# Reading a Helical Minibinder Against Pilin, Change by Change

The target is pilin from *Snodgrassella alvi*, possibly one domain of the full protein. Pilins are the subunits that build pili, the thin filaments on bacterial surfaces.

Target sequence: MARSQASEASSLAAGLKTQIIDNLQNSNCKSGPNNALDTAIDRQTGKYGVAEIGGTATTGSISANGATGCTITYTVNATKVSSAIASKTLILDVLKNGSLKKNGGTMPDKYIPKAFTI

The binder is an 80-residue helical minibinder.

Starting binder sequence: MSEEEKKRITQMLLNEFADLSEKKLAVIKEYADEIEEIVNKGDLSDDDKEDIKVIIDEIGFILQEMKDRRKMLIKNIMAL

In silico complex, binder last:
């Protein structure tokens, strides 16, 4: 139950990553002018939570394992979800190699998709 | 940037690509082992079936990341 609900993060984050990669062409993470949040584009609401683009694009790092500065934060709903993950968060870095990697949040590790550990 | 430095950075990017590939393949193996463990219990509940579906979807996510990563590697090398 909790694992299945938390796995929504992967689906929503994949969509927002595509948007971030597009925004990075203009050195932005978010879709509004000057890196302003545009909730119509930068936020996706799922069945169990909401994912949202954040962060500020960085420059200068050559390493493919380096962070872009852009993030995706998934916040689980407060209700109608497993009590094990209700209101928990998962903060993902978008890396220059195209991967999403956990950088924070309050989601218990056992519910975090293994894909975000690398 | 000197040609020597471009060669060094290219080699670094290729090494990072190879290392990340090994790590992502290892995670896929862990997922496959988890599916095998669930099946080998011999008593598939509805929760077990849901777990298997989740794991299959997560494998698909990693495979898509590996495709994206290949494209990003090419872009990073070409930008040198």
């Amino acid at each position: 139950m909790a694992r299945s609900q938390a796995s929504e993060a992967s689906s929503l984050a994949a969509g927002l990553k595509t948007q971030i990669i597009d925004n990075l062409q203009n050195s932005n993470c978010k879709s509004g002018p000057n890196n302003a949040l545009d909730t119509a584009i930068d936020r996706q609401t799922g069945k169990y939570g909401v994912a949202e683009i954040g962060g500020t694009a960085t420059t200068g790092s050559i390493s493919a394992n380096g962070a872009t500065g852009c993030t995706i934060t998934y916040t689980v709903n407060a209700t109608k979800v497993s009590s094990a993950i209700a209101s928990k968060t998962l903060i993902l870095d978008v890396l220059k190699n195209g991967s999403l990697k956990k950088n924070g949040g309050t989601m218990p590790d056992k519910y975090i998709p293994k894909a975000f550990t690398i | 940037m000197s040609e020597e430095e471009k060669k060094r950075i290219t080699q670094m990017l290729l090494n990072e690509f190879a290392d990340l590939s090994e790590k992502k393949l290892a995670v896929i193996k862990e997922y496959a082992d988890e599916i095998e463990e669930i099946v080998n219990k011999g008593d598939l509940s509805d929760d077990d079936k849901e777990d298997i579906k989740v794991i299959i979807d997560e494998i698909g996510f990693i495979l898509q990341e590996m495709k994206d990563r290949r494209k990003m590697l090419i872009k990073n090398i070409m930008a040198l």

The binder's first two helices face the target. Helix 1 runs past a target loop, Ile62 to Asn65, and reaches the target's Lys114 and Ile118. Helix 2 lies near the target's N-terminal helix, touching Arg3, Ser4, Ser10 and Lys17, and also meets Ala115, Phe116 and the strand residues Ser99 and Leu100. The site is mixed: greasy patches sit among serines, asparagines and lysines.

Every structure and every outcome below comes from computer modelling, not from a laboratory measurement. Each variant is compared with the parent sequence, meaning the best design so far.

## A26S with N76M

Binder Ala26, on helix 1, has no steady target contact. Binder Asn76, on helix 2, only grazes the target's Ala64 and Lys96. Thinking about A26S and N76M together for the binder. Worth it?

Result: Probably, yes. A gain in binding is predicted, and both changes enter the parent sequence. Met76 now rests firmly against Ala64 and Lys96, while Ser26 still touches nothing steadily. Binder Phe17 also gains contact with Ala64 and Asn97. Methionine's longer, greasier side chain probably suits this spot better than asparagine, though the pair is not tested separately.

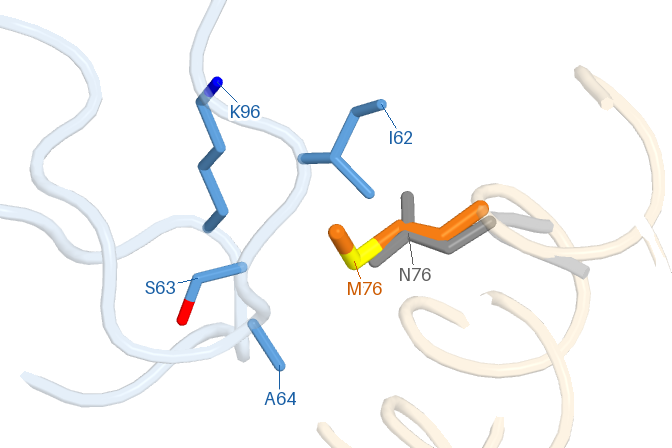
N76M in close-up, with the old side chain gray, the new one orange, and the target's Ile62, Ser63, Ala64 and Lys96 blue. These views use one predicted model apiece and draw its polar contacts as dashes; the text follows the consensus of the predictions, so the two can differ.

## M12W with F61A

Binder Met12 lies against the target's Ile62. Binder Phe61, on helix 2, is buried among the target's Ser10, Ala14, Ala115 and Phe116. Would M12W plus F61A be a gain or a loss for binding to the target?

Result: A loss, and a large one, is predicted; the parent sequence stays as it was. Trp12 keeps Ile62 and adds Ser63, but Ala61 has no steady contact. Removing the big aromatic side chain at 61 probably leaves a gap, although M12W may contribute to the loss.

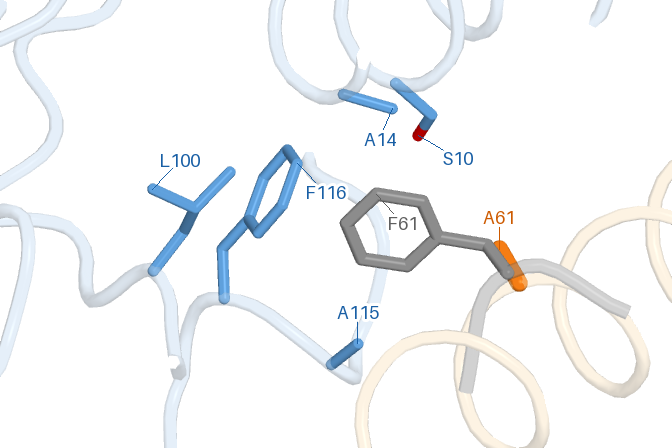
F61A in close-up, with the target's Ser10, Ala14, Leu100, Ala115 and Phe116.

## R69E with M72H

Both positions are on helix 2. Binder Arg69 makes only light contact with the target's Asn97, and binder Met72 packs against the same residue. Pick the right word for the predicted binding of the R69E and M72H variant: stronger or weaker?

Result: Weaker, by prediction, so neither change is kept. Locally, contacts increase: Glu69 hydrogen-bonds to Ser99, and His72 reaches Ala64, Asn97 and the backbone of Lys96. Yet binder Leu13 and Glu16 lose their packing on Ala64. That loosening on helix 1 may matter, but the contacts do not settle the cause.

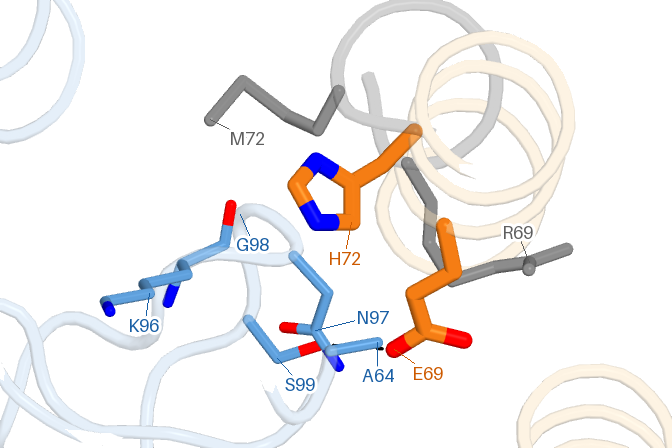
M72H and R69E in close-up, with the target's Ala64, Lys96, Asn97, Gly98 and Ser99.

## F17Y with E58M

Binder Phe17 sits on the target's Ala64 and Asn97. Binder Glu58, on helix 2, hydrogen-bonds to Ser10 and leans on Pro113. Thinking about F17Y and E58M for the binder. Worth it?

Result: Probably not; binding is predicted to fall, and the parent sequence is unchanged. Tyr17 loses its steady contacts, while Met58 still packs on Ser10 and Pro113 but gives up the hydrogen bond. Tyrosine's added polar group may fit poorly where phenylalanine packed, but the two changes cannot be separated here.

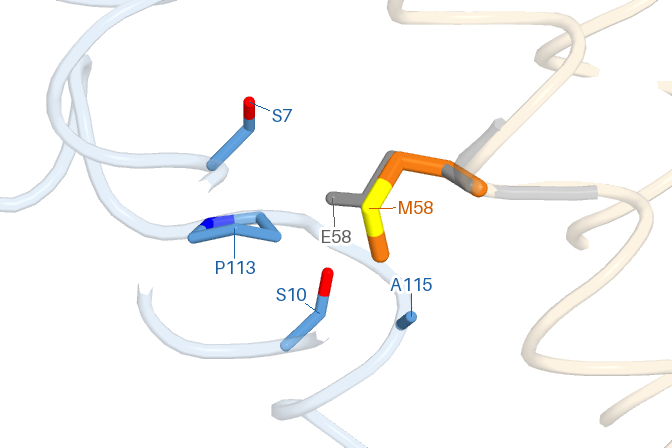
E58M in close-up, with the target's Ser7, Ser10, Pro113 and Ala115.

## L13W

Binder Leu13, on helix 1, packs on the target's Ala64. Would L13W be a gain or a loss for binding to the target?

Result: A gain is predicted, and Trp13 joins the parent sequence. The new side chain covers both Ile62 and Ala64 and hydrogen-bonds to the backbone of Ile62. Tryptophan is large and mostly greasy yet can still hydrogen-bond, which probably suits this loop. Nearby contacts shift too: binder Arg69 now hydrogen-bonds to Ser99, while binder Leu20 loses its packing on Asn97.

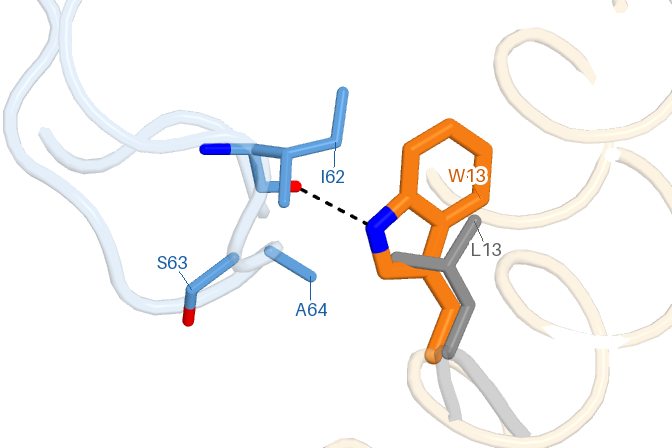
L13W in close-up, with the target's Ile62, Ser63 and Ala64.

## I9D with Y31G

Binder Ile9 packs on the target's Ile62. Binder Tyr31, farther along helix 1, lies on Lys114 and hydrogen-bonds to its backbone. Pick the right word for the predicted binding of the I9D and Y31G variant: stronger or weaker?

Result: Weaker, by a large predicted margin; both changes are dropped. Asp9 scarcely meets Ile62, and Gly31 has no steady contact. A charged group is a poor partner for isoleucine, and glycine has no side chain to replace tyrosine's contacts. Either change could be responsible.

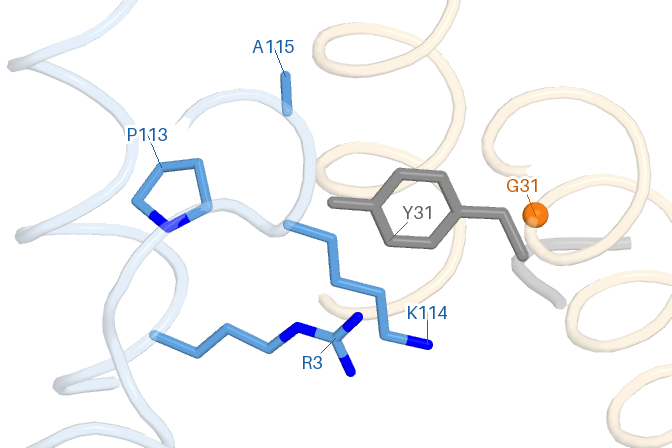
Y31G in close-up, with the target's Arg3, Pro113, Lys114 and Ala115.

## E30D

Binder Glu30 lightly touches the target's Lys114. Thinking about E30D for the binder. Worth it?

Result: Not for binding; no change is expected, and the parent sequence keeps Glu30. Asp30 has the same negative charge on a shorter side chain, and no longer makes steady contact. The original touch was slight, so there was probably little to lose.

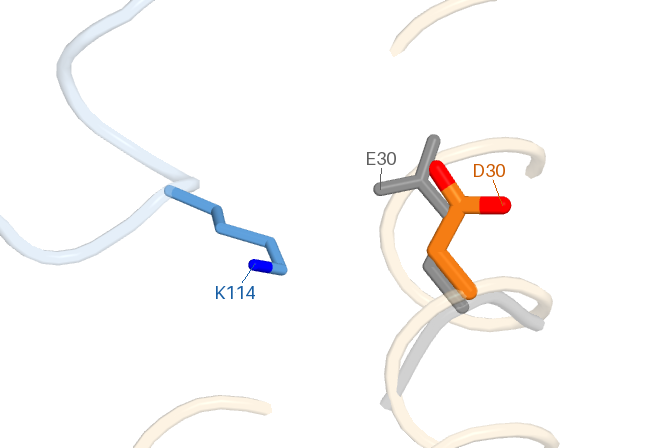
E30D in close-up, with the target's Lys114.

## L20I

Binder Leu20 makes only glancing contact with the target's Asn65, Asn97, Ser99 and Ile118. Would L20I be a gain or a loss for binding to the target?

Result: Neither one, by prediction, and leucine stays. Ile20 still grazes Asn65, Asn97 and Ile118, though not Ser99. The two side chains are equally greasy and similar in size, which probably explains the even outcome.

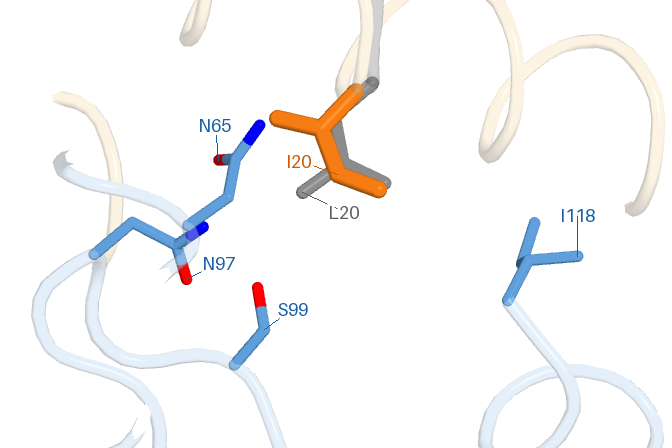
L20I in close-up, with the target's Asn65, Asn97, Ser99 and Ile118.

## E50R

Binder Glu50, on helix 2, hydrogen-bonds to the target's Ser4 and packs against it. Pick the right word for the E50R variant's predicted binding: stronger or weaker?

Result: Neither; about equal, by prediction. The parent sequence keeps Glu50. Arg50 still packs on Ser4 but loses the hydrogen bond. Even a reversal of charge is tolerated in the model, which suggests that this hydrogen bond adds little.

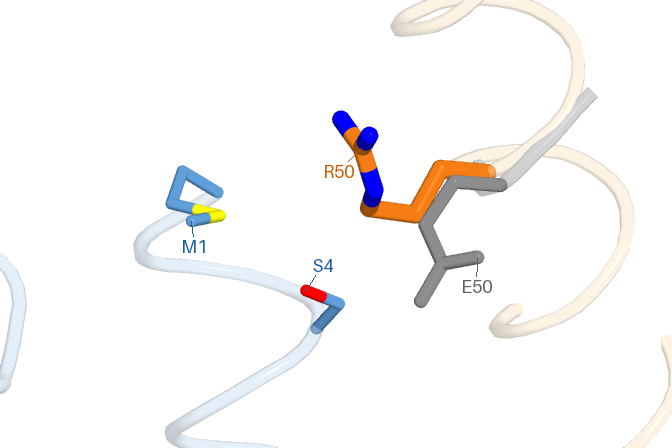
E50R in close-up, with the target's Met1 and Ser4.

## W13R with E58S

Binder Trp13 packs on the target's Ile62 and Ala64 and hydrogen-bonds to the backbone of Ile62. Binder Glu58 hydrogen-bonds to Ser10 and rests on Pro113. Thinking about W13R and E58S for the binder. Worth it?

Result: Probably not; a large fall in binding is predicted, and the parent sequence stands. Arg13 keeps the hydrogen bond to Ile62's backbone but not the packing, and the short Ser58 has no steady contact. The hydrogen bond at 13 is evidently not enough to rescue this pair, so the lost greasy packing probably matters, with E58S a possible contributor.

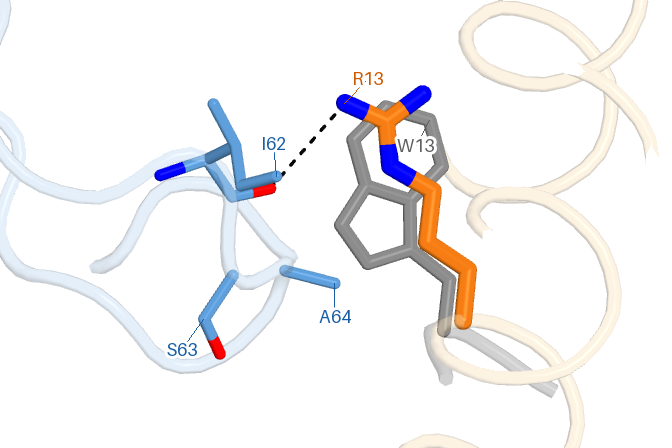
W13R in close-up, with the target's Ile62, Ser63 and Ala64.

## M76W

Binder Met76 packs on the target's Ala64 and Lys96. Would M76W be a gain or a loss for binding to the target?

Result: A loss is predicted, so methionine stays. Trp76 holds the same two target residues, so the direct contacts do not explain the result. Elsewhere, binder Trp13 loses its packing on Ala64, and binder Lys24 loses a hydrogen bond to the backbone of Ala115. The bulkier side chain may disturb its surroundings.

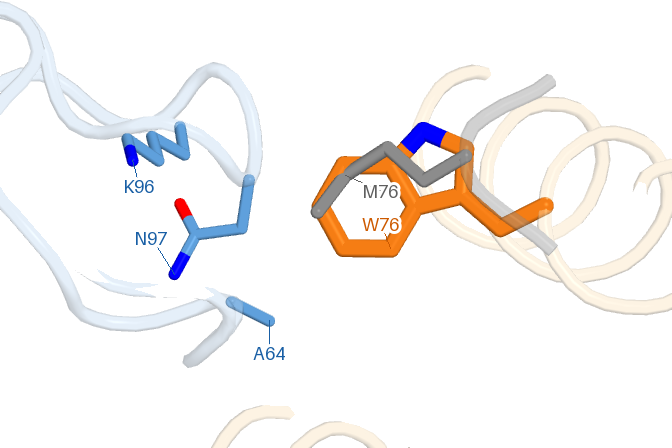
M76W in close-up, with the target's Ala64, Lys96 and Asn97.

## W13L with Y31L

Binder Trp13 covers the target's Ile62 and Ala64, with a hydrogen bond to Ile62's backbone. Binder Tyr31 packs on Lys114 and hydrogen-bonds to its backbone. Pick the right word for the predicted binding of the W13L and Y31L variant: stronger or weaker?

Result: Weaker, by prediction; neither leucine is carried forward. Leu13 retains only Ala64, and Leu31 still packs on Lys114. Leucine cannot form either side-chain hydrogen bond, and at 13 it is also smaller. Both losses may count, though their shares are unknown.

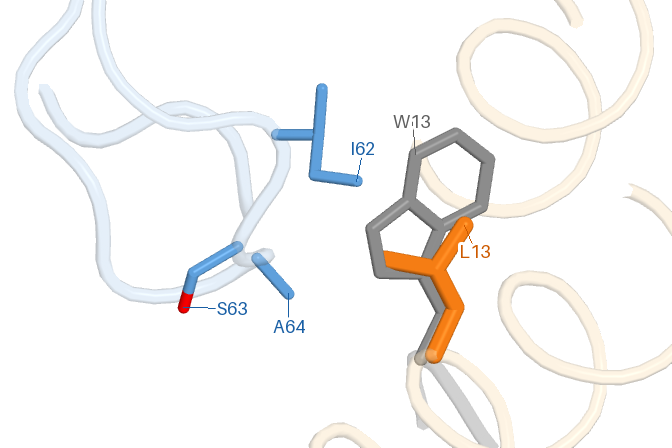
W13L in close-up, with the target's Ile62, Ser63 and Ala64.

## I9Y

Binder Ile9 packs on the target's Ile62. Thinking about I9Y for the binder. Worth it?

Result: Probably not; binding is predicted to fall, and isoleucine remains. Tyr9 still packs on Ile62, but binder Trp13 loses Ala64 and binder Arg69 loses its hydrogen bond to Ser99. The larger side chain may shift its neighbors, though its own contact gives no clear explanation.

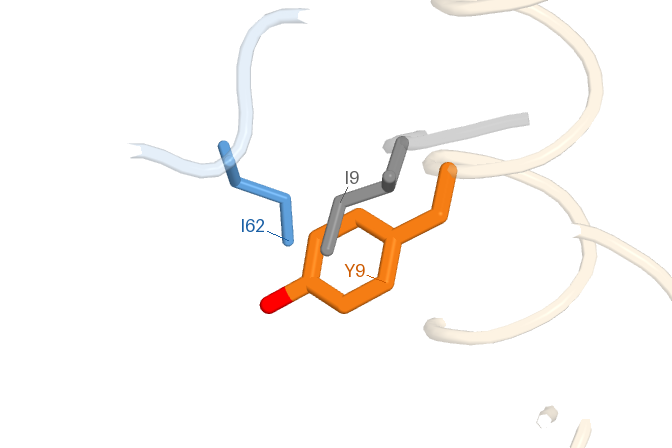
I9Y in close-up, with the target's Ile62.

## E65S

Binder Glu65, on helix 2, packs on the target's Ser99 and hydrogen-bonds to the backbone of Leu100. Would E65S be a gain or a loss for binding to the target?

Result: A loss is predicted, and the parent sequence keeps Glu65. Ser65 has no steady target contact, and binder Phe61 loses its packing on Ala115 and Phe116. Serine is probably too short to replace glutamate's reach.

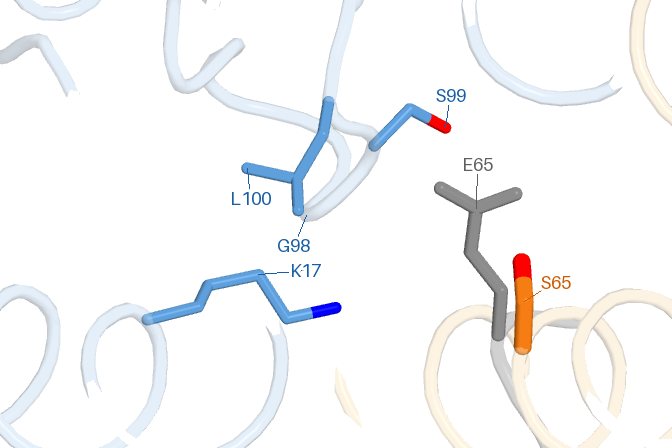
E65S in close-up, with the target's Lys17, Gly98, Ser99 and Leu100.

## V27A with R69Q

Binder Val27, on helix 1, packs on the target's Lys114 and Ile118. Binder Arg69 packs on Asn97 and hydrogen-bonds to Ser99. Pick the right word for the predicted binding of the V27A and R69Q variant: stronger or weaker?

Result: Stronger, by prediction, and both changes enter the parent sequence. Ala27 keeps only Lys114, and Gln69 merely grazes Asn97 and Ser99. Meanwhile binder Glu16 gains packing on Ala64, Leu20 on Asn97 and Lys23 on Ile118. The smaller side chain at 27 may let helix 1 settle better, but the pair is not separated.

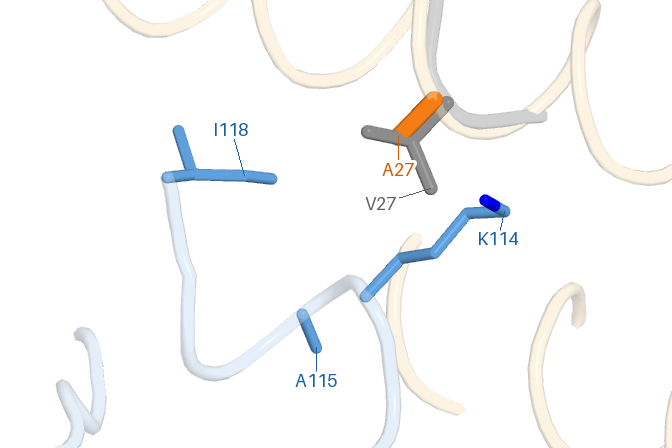
V27A in close-up, with the target's Lys114, Ala115 and Ile118.

## W13K with E16L

Binder Trp13 packs on the target's Ile62 and Ala64 and hydrogen-bonds to Ile62's backbone. Binder Glu16 packs on Ser63 and Ala64 and hydrogen-bonds to Ser63 and to Ala64's backbone. Thinking about W13K and E16L for the binder. Worth it?

Result: Probably not; a large drop in binding is predicted, and the parent sequence is unchanged. Lys13 finds no steady contact, and Leu16 only brushes Ser63 and Asn65. Leucine cannot make glutamate's side-chain hydrogen bonds, and lysine lacks tryptophan's broad greasy surface. The damage cannot be divided between them.

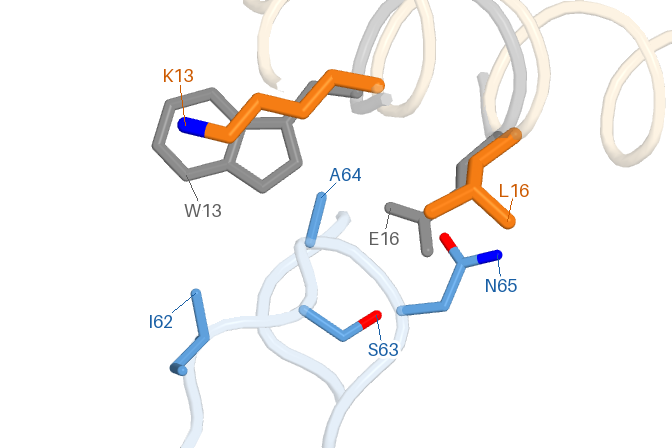
E16L and W13K in close-up, with the target's Ile62, Ser63, Ala64 and Asn65.

## F17L with K23L

Binder Phe17 packs on the target's Ala64 and Asn97, and binder Lys23 packs on Ile118. Would F17L plus K23L be a gain or a loss for binding to the target?

Result: Neither one, by prediction, so the parent sequence stays. Leu17 and Leu23 keep the same partners as the residues they replace, although binder Glu16 loses its packing on Ala64. Leucine is greasy enough to preserve these contacts, which probably accounts for the balance.

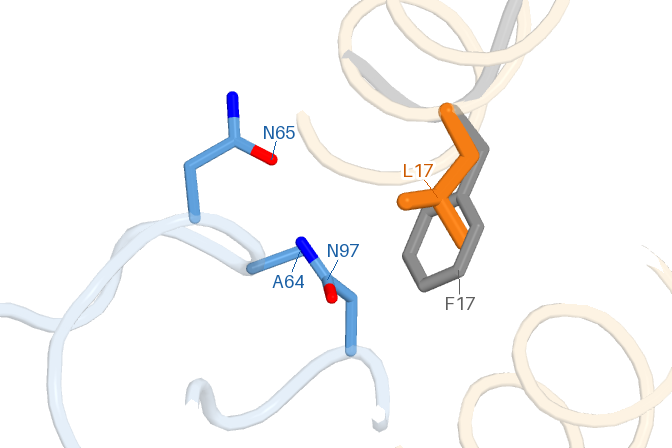
F17L in close-up, with the target's Ala64, Asn65 and Asn97.

## The best design

The best design overall carries A26S, N76M, L13W, V27A and R69Q. Its binding is predicted to be far stronger than the starting binder's.

Final binder sequence: MSEEEKKRITQMWLNEFADLSEKKLSAIKEYADEIEEIVNKGDLSDDDKEDIKVIIDEIGFILQEMKDQRKMLIKMIMAL

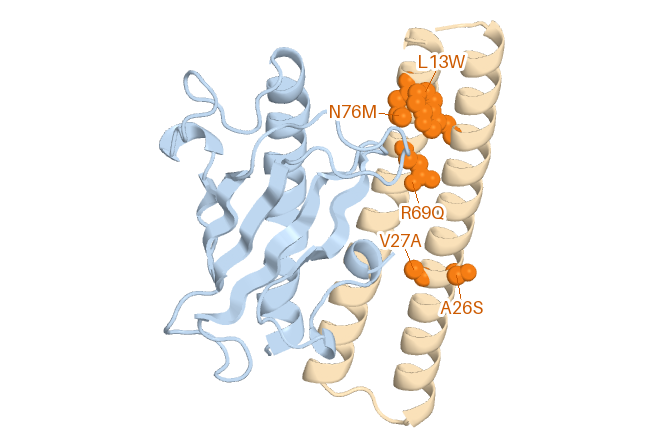
The whole final complex, with the target pale blue, the binder pale orange, and the side chains that differ from the start shown as orange spheres.

## What this target wants from a binder

The predictions favor a large, mostly greasy side chain at binder position 13, facing the target's Ile62 and Ala64. Tryptophan improves on leucine there when changed alone. Arginine and lysine appear only in variants predicted to be much weaker, each alongside another change.

Around that anchor, they favor isoleucine at 9 over tyrosine, and methionine at 76 over tryptophan: greasy, but not oversized. Position 17 seems to accept phenylalanine or leucine, while tyrosine is doubtful. On helix 2, Phe61 fills a pocket-like patch near Ala115 and Phe116; cutting it to alanine looks risky, though that was tried only with M12W.

Polar contacts matter selectively. Glu65, reaching Ser99 and the backbone of Leu100, is worth keeping over serine. Glu16 and Tyr31 also look valuable, but their replacements came only in pairs. By contrast, the predictions tolerate aspartate at 30, isoleucine at 20 and arginine at 50.

The advice, then, is to keep greasy packing over Ile62 and Ala64, retain the long acidic side chain at 65, and avoid short replacements where a side chain must reach the target. Alanine at 27 is the caution against a simple rule: together with R69Q it is predicted to help, despite fewer contacts of its own.